A Three-Helix Minibinder on a Bacterial Cupin, Edit by Edit

The target is a ChrR-like cupin domain-containing protein from bacteria; cupins are named for their small, barrel-like fold. The binder is a 77-residue helical minibinder. Every structure and every outcome described here is computed, and nothing has been measured in a laboratory.

Target sequence: MDIEGFGTPIDPDRIEWVETPGGNSTKVLRVSEETGSYTALFKAEKGTVNPPHIHLGPADFYVLSGRMDYRGGSSKAGDWIYEPNGAVHEATSHPEETVYLANVHGAIAFYGEDPGDGSERPIVGISDWRGMKAIQDLQKTTG

Starting binder sequence: SFKKGAEKIRDLIKEMIDLLENDRGDPDFRKKYKEKLDKAAKIHKKLRKEITEDNIDTYDELWGKIYHLQIIFLKLQ

In silico complex, binder last:
């Protein structure tokens, strides 16, 4: 890429999907260590259910195809969704294959089971720029 | 059943942790780890059809643990 003019286009069709749990796949387009942000395409196959989580920085999503159902609503192809810093998501489901573009500006923390003793739900996993960099470094490209 | 599938996933998770702690010098480490990771993910995906209000928290916990173990595997490259 030549930085002096403007960026070189990325063709996502040259990037292979990396499978992730529950029927999800990821293509990483950009990772910024300096800001802790990333841009990725996510694909959820029909029947995917994704866990609740909290955004530890703002994010936005553009649905390219398919549908995301959640408590109190749904998002579909052509919709844009903004998640402010601290937004908590309920579990989501996909009645059809869904592809969406995400710009994420902080870590995403996934919840574990409720301990049942009045203590807070544990955070069992973190998705952040380091994890996305690991995916990016290993995703295969053609051409 | 969901319970049987979840127990198998937890066993695979324990096996992957054991590989990380005790067998990183094994020439077959990456292959063994990857096979267990893939099997856990496959079982977990099948459990989608058996999700209920009573077990979704377990489904979600296992989702997060499998993701974490995948990222660890990728970082060991």
């Amino acid at each position: 890429m030549d930085i002096e003019g403007f960026g070189t286009p990325i063709d996502p069709d040259r990037i292979e999907w990396v499978e992730t749990p529950g029927g999800n796949s990821t293509k990483v387009l950009r990772v910024s260590e300096e800001t802790g942000s990333y841009t990725a395409l996510f694909k959820a196959e029909k029947g995917t259910v994704n866990p609740p989580h909290i955004h530890l920085g703002p994010a936005d999503f553009y649905v390219l195809s398919g549908r995301m159902d959640y408590r109190g609503g749904s998002s579909k192809a052509g919709d844009w969704i903004y998640e402010p810093n601290g937004a908590v998501h309920e579990a989501t489901s996909h009645p059809e294959e869904t592809v969406y573009l995400a710009n994420v500006h902080g870590a995403i923390a996934f919840y574990g089971e409720d301990p049942g003793d009045g203590s807070e739900r544990p955070i069992v996993g973190i998705s952040d720029w380091r994890g996305m960099k690991a995916i990016q470094d290993l995703q295969k490209t053609t051409g | 059943s969901f319970k049987k599938g979840a127990e198998k996933i937890r066993d695979l998770i324990k096996e992957m942790i054991d590989l990380l702690e005790n067998d990183r010098g094994d020439p077959d480490f990456r292959k063994k780890y990857k096979e267990k990771l893939d099997k856990a993910a496959k079982i977990h995906k099948k459990l989608r059809k058996e999700i209920t209000e009573d077990n979704i928290d377990t489904y979600d916990e296992l989702w997060g643990k499998i993701y974490h173990l995948q990222i660890i595997f990728l970082k060991l490259q």

The starting design lies on the target mainly through its third helix. Near the start of that helix, the binder's D57 forms a salt bridge with the target's R121, Y59 rests on V49, and D60 sits against P51 and P52. Midway, W63 contacts P21, P51 and F110 and hydrogen-bonds to N50 and the backbone of P21. Further along, Y67 meets P21 and S127, while I71 and L74 cover a greasy patch that includes the target's A134 and I135. From helix 2, the binder's K45 and R48 pair with the target's E45. Each step below edits the current best design, called the baseline, and an edit is carried forward only if the result is predicted to bind better.

Step 1. Let's talk about I51F, T58Y and W63S, made together. In the baseline, I51 touches the target's V49, T58 hydrogen-bonds to E113, and W63 makes the contacts described above. The trio is predicted to hurt binding to the target badly, so the baseline stands. The model settles on no reliable placement for the new side chains. Swapping a large aromatic for tiny serine plausibly costs contact, but the three effects cannot be separated.

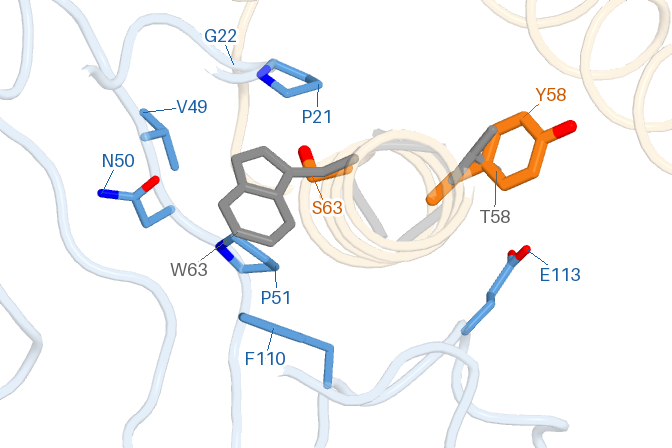
W63S and T58Y near the target's P21, N50, P51, F110 and E113, with the old side chains in gray, the new ones in orange and the target's residues in blue. The close-ups each come from a single predicted structure, whose polar contacts are dashed; some don't hold up in repeat predictions, and the text doesn't count them.

Step 2. The edit is D to N at position 60, where the aspartate lies against the target's P51 and P52. Under D60N, binding to the target is predicted to be better, and N60 joins the baseline. The asparagine keeps both proline contacts. It is similar in size but uncharged, so a likely reason is that a charge gains little beside two prolines.

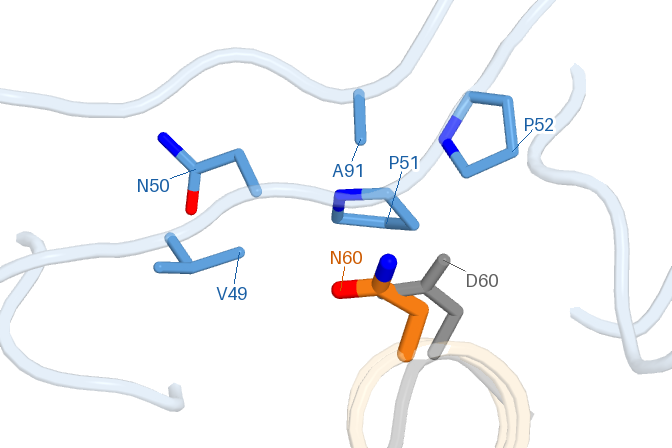
D60N beside the target's P51 and P52.

Step 3. Logged: E61I, Y67I and K75H. E61 touches the target's G112 and E113, whose charge matches its own; Y67 contacts P21, F110 and S127, with a hydrogen bond to S127; K75 lies on R130. Predicted affinity for the target: much worsened. The baseline is kept. The new side chains have no dependable modelled position. Isoleucine cannot replace tyrosine's ring or its hydrogen bond, which may contribute, though no edit is isolated.

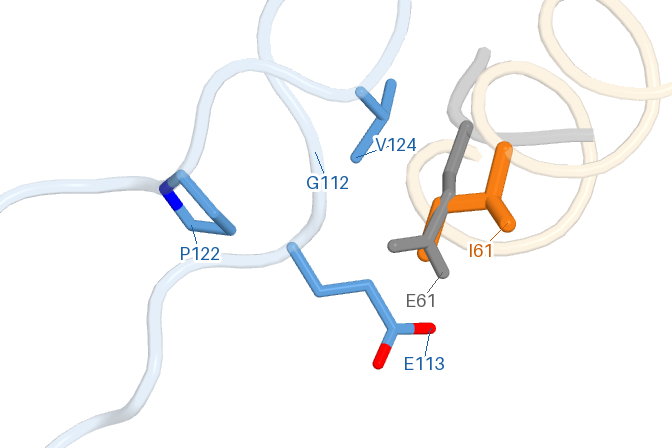
E61I near the target's G112, E113 and V124.

Step 4. Y59 sits on the target's V49, and the edit is Y to N. Should Y59N be made, recognition of the target is predicted to deteriorate sharply, so the baseline does not change. N59 hardly reaches V49, and the hydrogen bond from T58's backbone to the target's E113 disappears as well. The likely reason is that a small polar side chain is a poor substitute for a large aromatic one against valine.

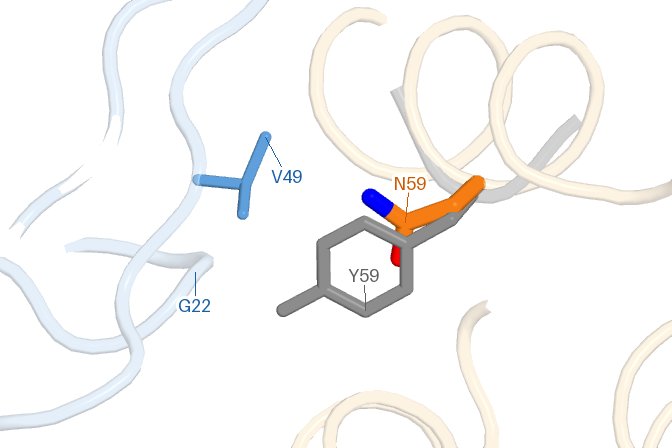
Y59N near the target's V49.

Step 5. Let's talk about R10Y, T58N and N60S. R10 only grazes the target's E113, T58 hydrogen-bonds to E113 through both side chain and backbone, and N60 covers P51 and P52. Together they are predicted to hurt binding to the target, and the baseline holds. Y10 has no lasting contact, N58 scarcely meets E113, and S60 keeps P51 but loses P52. Less contact from smaller or misplaced groups may explain it, but the blame cannot be divided.

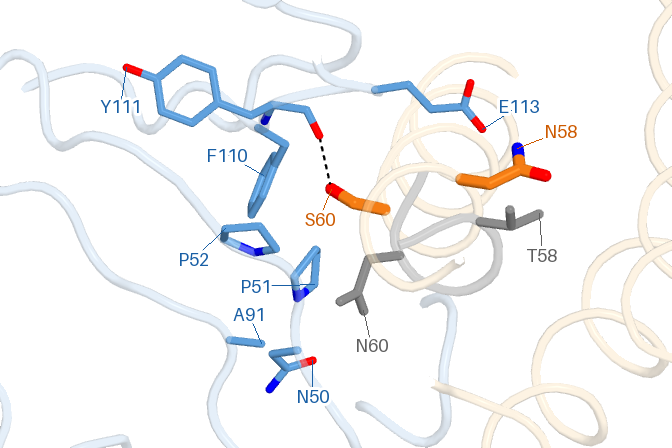
N60S and T58N near the target's P51, P52 and E113.

Step 6. Position 51 comes up again, this time alone: I to R, where isoleucine touches the target's V49. Under I51R, binding to the target is predicted to be far worse, and the baseline remains. The arginine still touches V49 and even gains a hydrogen bond to the backbone of G47, while T58's backbone bond to E113 is lost. Placing a charged side chain against valine is a possible cost; the contacts alone do not account for so large a drop.

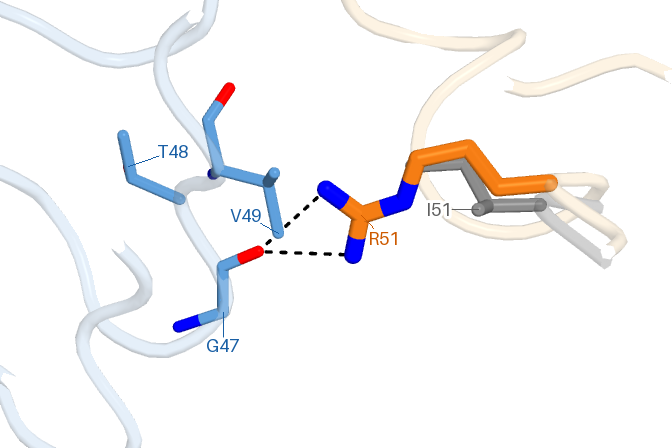
I51R near the target's G47, T48 and V49.

Step 7. Logged: I71A. I71 lies on the target's G131 and I135. Predicted affinity for the target: maintained, with no gain to carry forward. A71 is too short to hold either contact, and L74 loses its touch on I135 and L138. New contacts appear elsewhere, including Y67 on I126 and a hydrogen bond from R48 to the backbone of G47, and these may offset the loss.

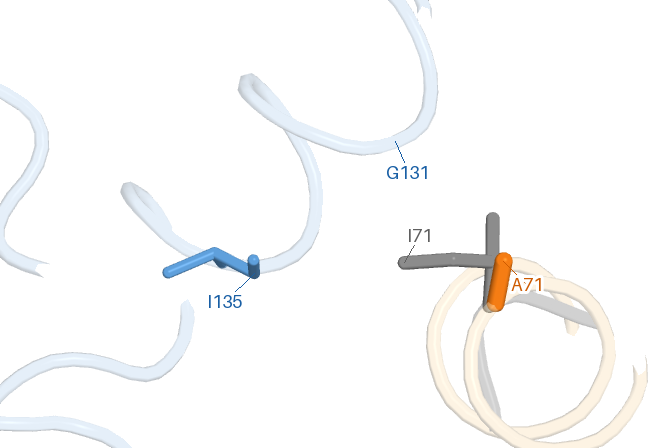
I71A near the target's G131 and I135.

Step 8. Y67 touches the target's P21, F110 and S127 and hydrogen-bonds to S127; the edit is Y to W. Should Y67W be made, recognition of the target is predicted to continue unaltered, and the baseline keeps its tyrosine. The larger tryptophan adds contacts with T20, I126, M132 and I135 and bonds to the backbone of I126, but the bond to S127 goes. One may roughly balance the other.

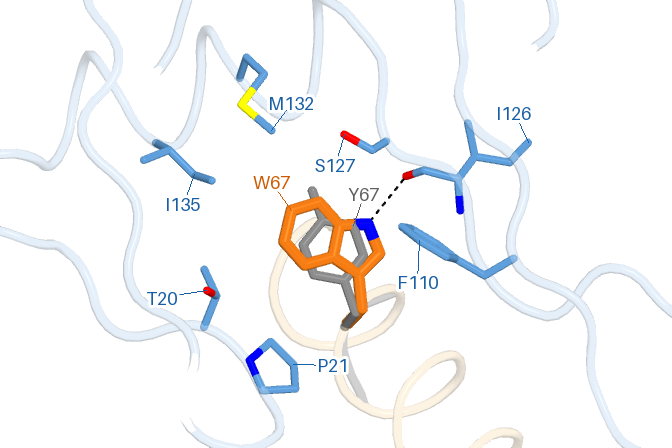
Y67W among the target's P21, F110, I126, S127 and M132.

Step 9. Let's talk about R10Y, W63M and L74I. R10 grazes the target's E113, W63 meets P21, N50, P51 and F110 with its two hydrogen bonds, and L74 covers A134, I135 and L138. The set is predicted to hurt binding to the target; the baseline stays. M63 keeps only P21 and P51, I74 loses I135, and Y10 finds no firm contact. Methionine cannot make tryptophan's hydrogen bonds, a plausible part of the loss.

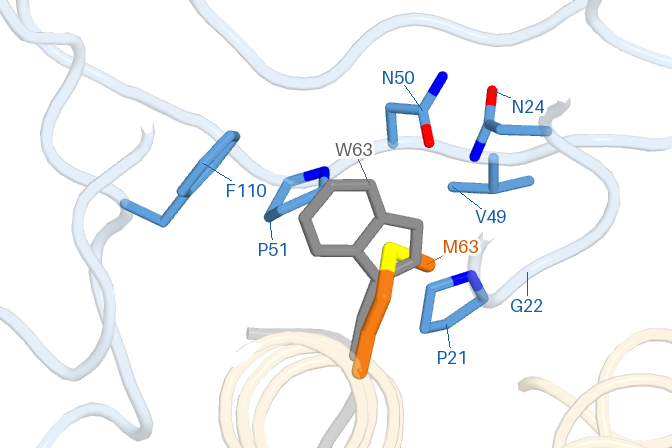
W63M near the target's P21, N50, P51 and F110.

Step 10. Now position 63 is edited alone, W to F, starting from the same tryptophan contacts. Under W63F, binding to the target is predicted to be far worse, so tryptophan remains in the baseline. F63 still touches P21, N50 and P51 and adds G22, but it loses F110 and both hydrogen bonds. Phenylalanine is aromatic but has no polar group in its side chain, which probably matters here.

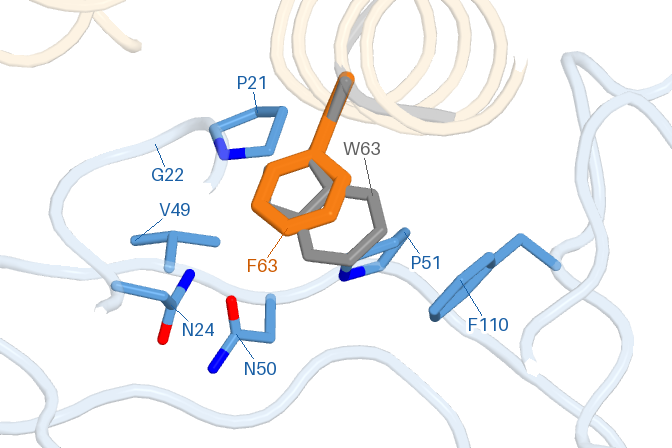
W63F near the target's P21, G22, N50, P51 and F110.

Step 11. Logged: E61S, K65L and K75H. E61 touches the target's G112 and E113, K65 touches V124, and K75 touches R130. Predicted affinity for the target: worsened. The baseline is unchanged. All three new residues keep their predecessors' contacts, and H75 adds A134. Removing E61's charge from beside E113 might have been expected to help, so the contacts do not explain this result.

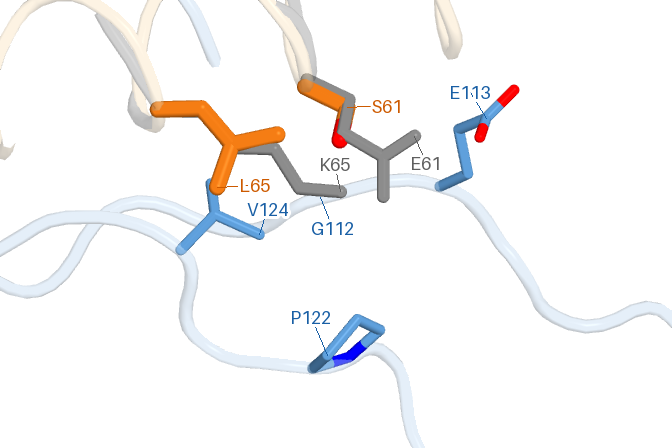
E61S and K65L near the target's G112, E113 and V124.

Step 12. N60 rests on the target's P51 and P52, and the edit is N to F. Should N60F be made, recognition of the target is predicted to continue unaltered, so N60 stays. F60 reaches further, adding V49, N50 and A91, but E61 loses G112 and E113 and T58 loses its backbone bond to E113. The larger ring's gains may be cancelled by those losses.

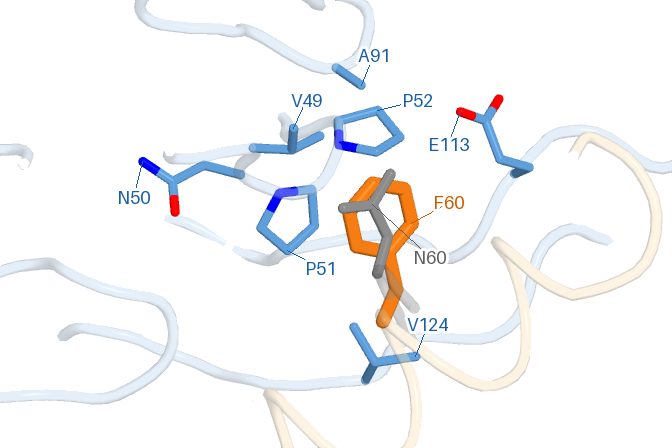
N60F near the target's V49, N50, P51, P52 and A91.

Step 13. Let's talk about I51T, E61D and K65Q. I51 touches the target's V49, E61 touches G112 and E113, and K65 touches V124. The trio is not predicted to change binding to the target, and the baseline carries on. T51 loses V49, while D61 keeps its contacts and gains a hydrogen bond to the backbone of E113; Q65 still meets V124. That new bond may compensate for the lost contact.

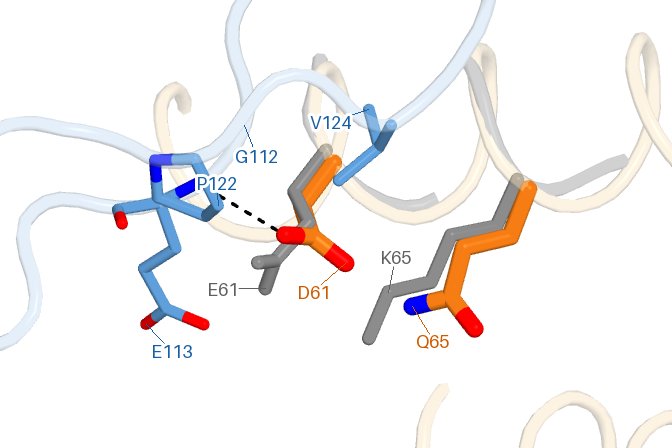
E61D and K65Q near the target's G112, E113 and V124.

Step 14. The edits are R48Y, Y67R and L74M. R48 pairs with the target's E45 and hydrogen-bonds to T48 and the backbone of G22; Y67 and L74 make the contacts already described. Under this trio, binding to the target is predicted to be far worse, and the baseline is kept. The new side chains have no trustworthy modelled placement. Tyrosine cannot supply arginine's positive charge opposite E45, one possible cause among three edits.

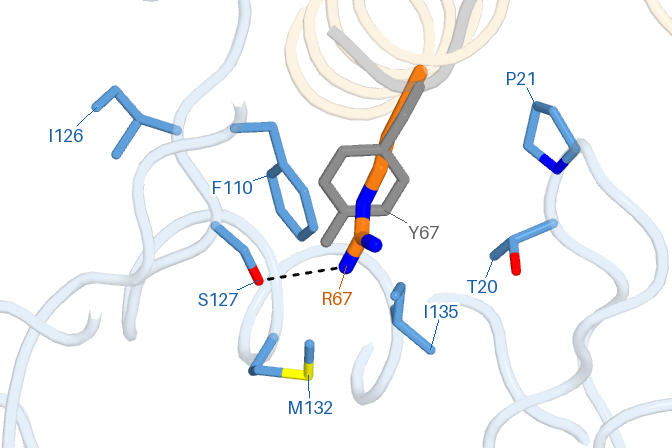
Y67R near the target's P21, F110, I126 and S127.

Step 15. Logged: D57R. D57 touches the target's E113 and forms a salt bridge with R121. Predicted affinity for the target: worsened, so aspartate stays in the baseline. R57 still touches E113, but the salt bridge is gone, as are both of T58's hydrogen bonds to E113. The edit puts a positive charge near the positive R121, a likely reason for the loss.

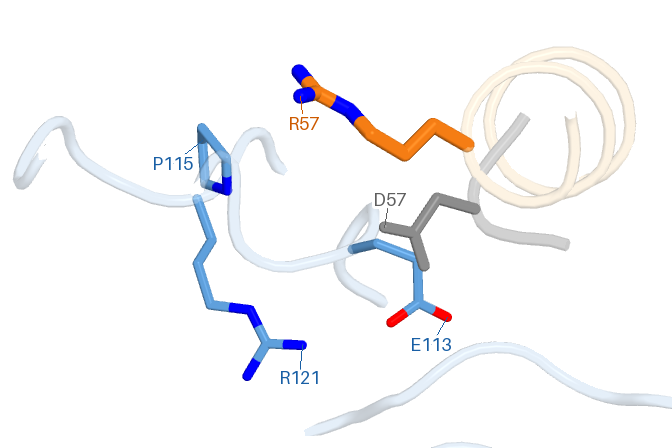
D57R near the target's E113 and R121.

Step 16. Three edits come together: A41M, W63H and H68N. A41 has no steady contact, W63 has its familiar contacts and two hydrogen bonds, and H68 just brushes the target's V124 and G125. Should they be made, recognition of the target is predicted to improve, and all three join the baseline. M41 now covers E19, T20 and P21, and N68 hydrogen-bonds to the backbones of V124 and I126. H63 keeps only P21 and P51. The new contacts at 41 and 68 probably outweigh what position 63 gives up, but the edits are not tested separately.

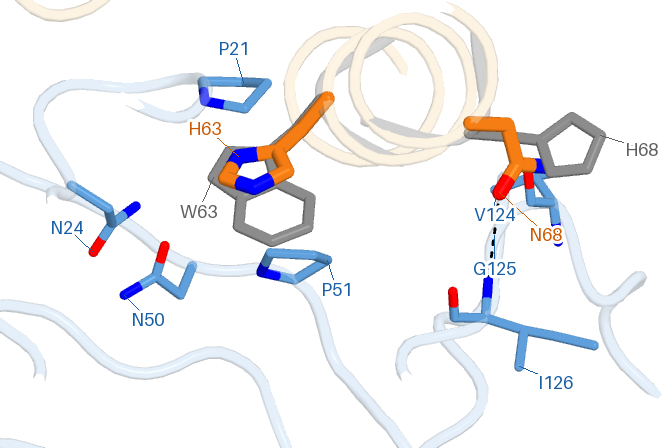
W63H and H68N near the target's P21, P51, V124 and I126.

Step 17. Let's talk about Y67W again, now on the new baseline, where Y67 touches the target's P21, F110, I126 and S127. Again, it is not predicted to change binding to the target, and tyrosine stays. W67 adds T20, M132 and I135 and a hydrogen bond to the backbone of I126. As before, extra contact from a bigger aromatic brings no predicted gain.

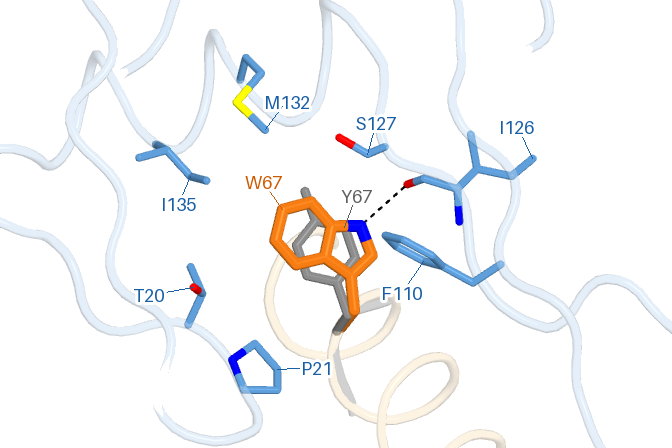
Y67W among the target's T20, P21, F110, I126 and M132.

Step 18. The last edit is K to T at position 49 on helix 2, where the lysine has no steady contact with the target. Under K49T, binding to the target is predicted to be unaffected, and the baseline keeps K49. The threonine touches nothing either, which fits a position away from the interface.

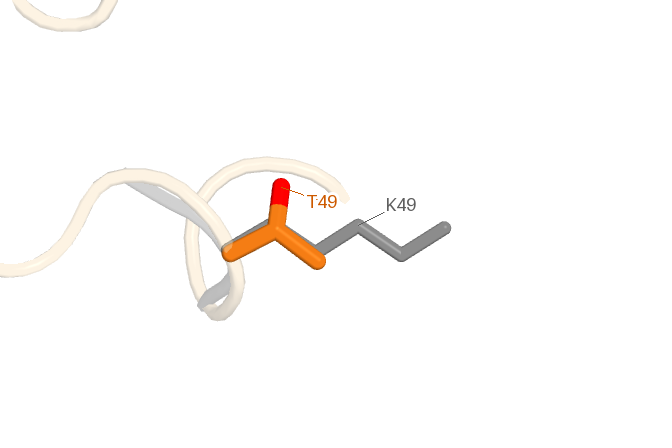
K49T, with no target residue close enough to be drawn.

The best design overall is therefore the one from step 16, carrying A41M, D60N, W63H and H68N. It is predicted to bind far better than the starting design.

Final binder sequence: SFKKGAEKIRDLIKEMIDLLENDRGDPDFRKKYKEKLDKAMKIHKKLRKEITEDNIDTYNELHGKIYNLQIIFLKLQ

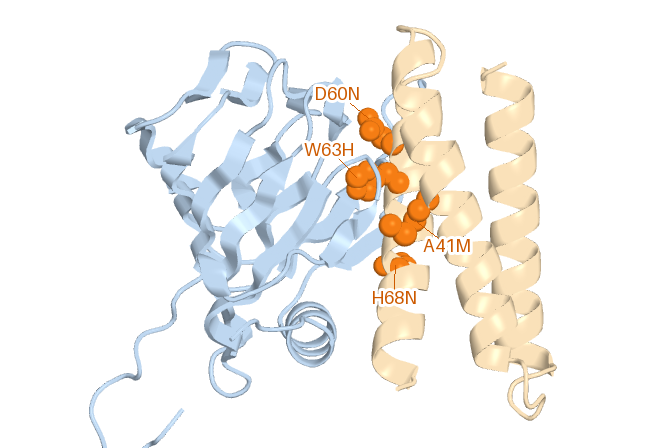
The whole final complex, with the target in pale blue, the binder in pale orange and the side chains that differ from the start as orange spheres.

What does this target want from a binder? The predictions favor a third helix that carries most of the interface, supported by helix 2. At position 59 they favor a large aromatic against the target's V49, and at 67 an aromatic, either Y or W, in the pocket around P21 and F110; the non-aromatic edits at 67 fare badly, though always in company. At 60, beside P51 and P52, they favor an uncharged side chain: N beats D, and F does as well as N. At 57 they favor a negative charge near R121 and warn against a positive one. Position 63 needs care: F alone is costly in place of W, yet H is accepted alongside M41 and N68, so its own effect is unknown. That same set suggests, without proving, the value of a greasy side chain at 41 near P21 and a polar one at 68 that can bond to the target's backbone. At 51, arginine is best avoided, while threonine is tolerated in company. Position 71 tolerates trimming to alanine, and 49 appears free to vary. Finally, the predictions caution against counting contacts: several edits here add them without any predicted benefit.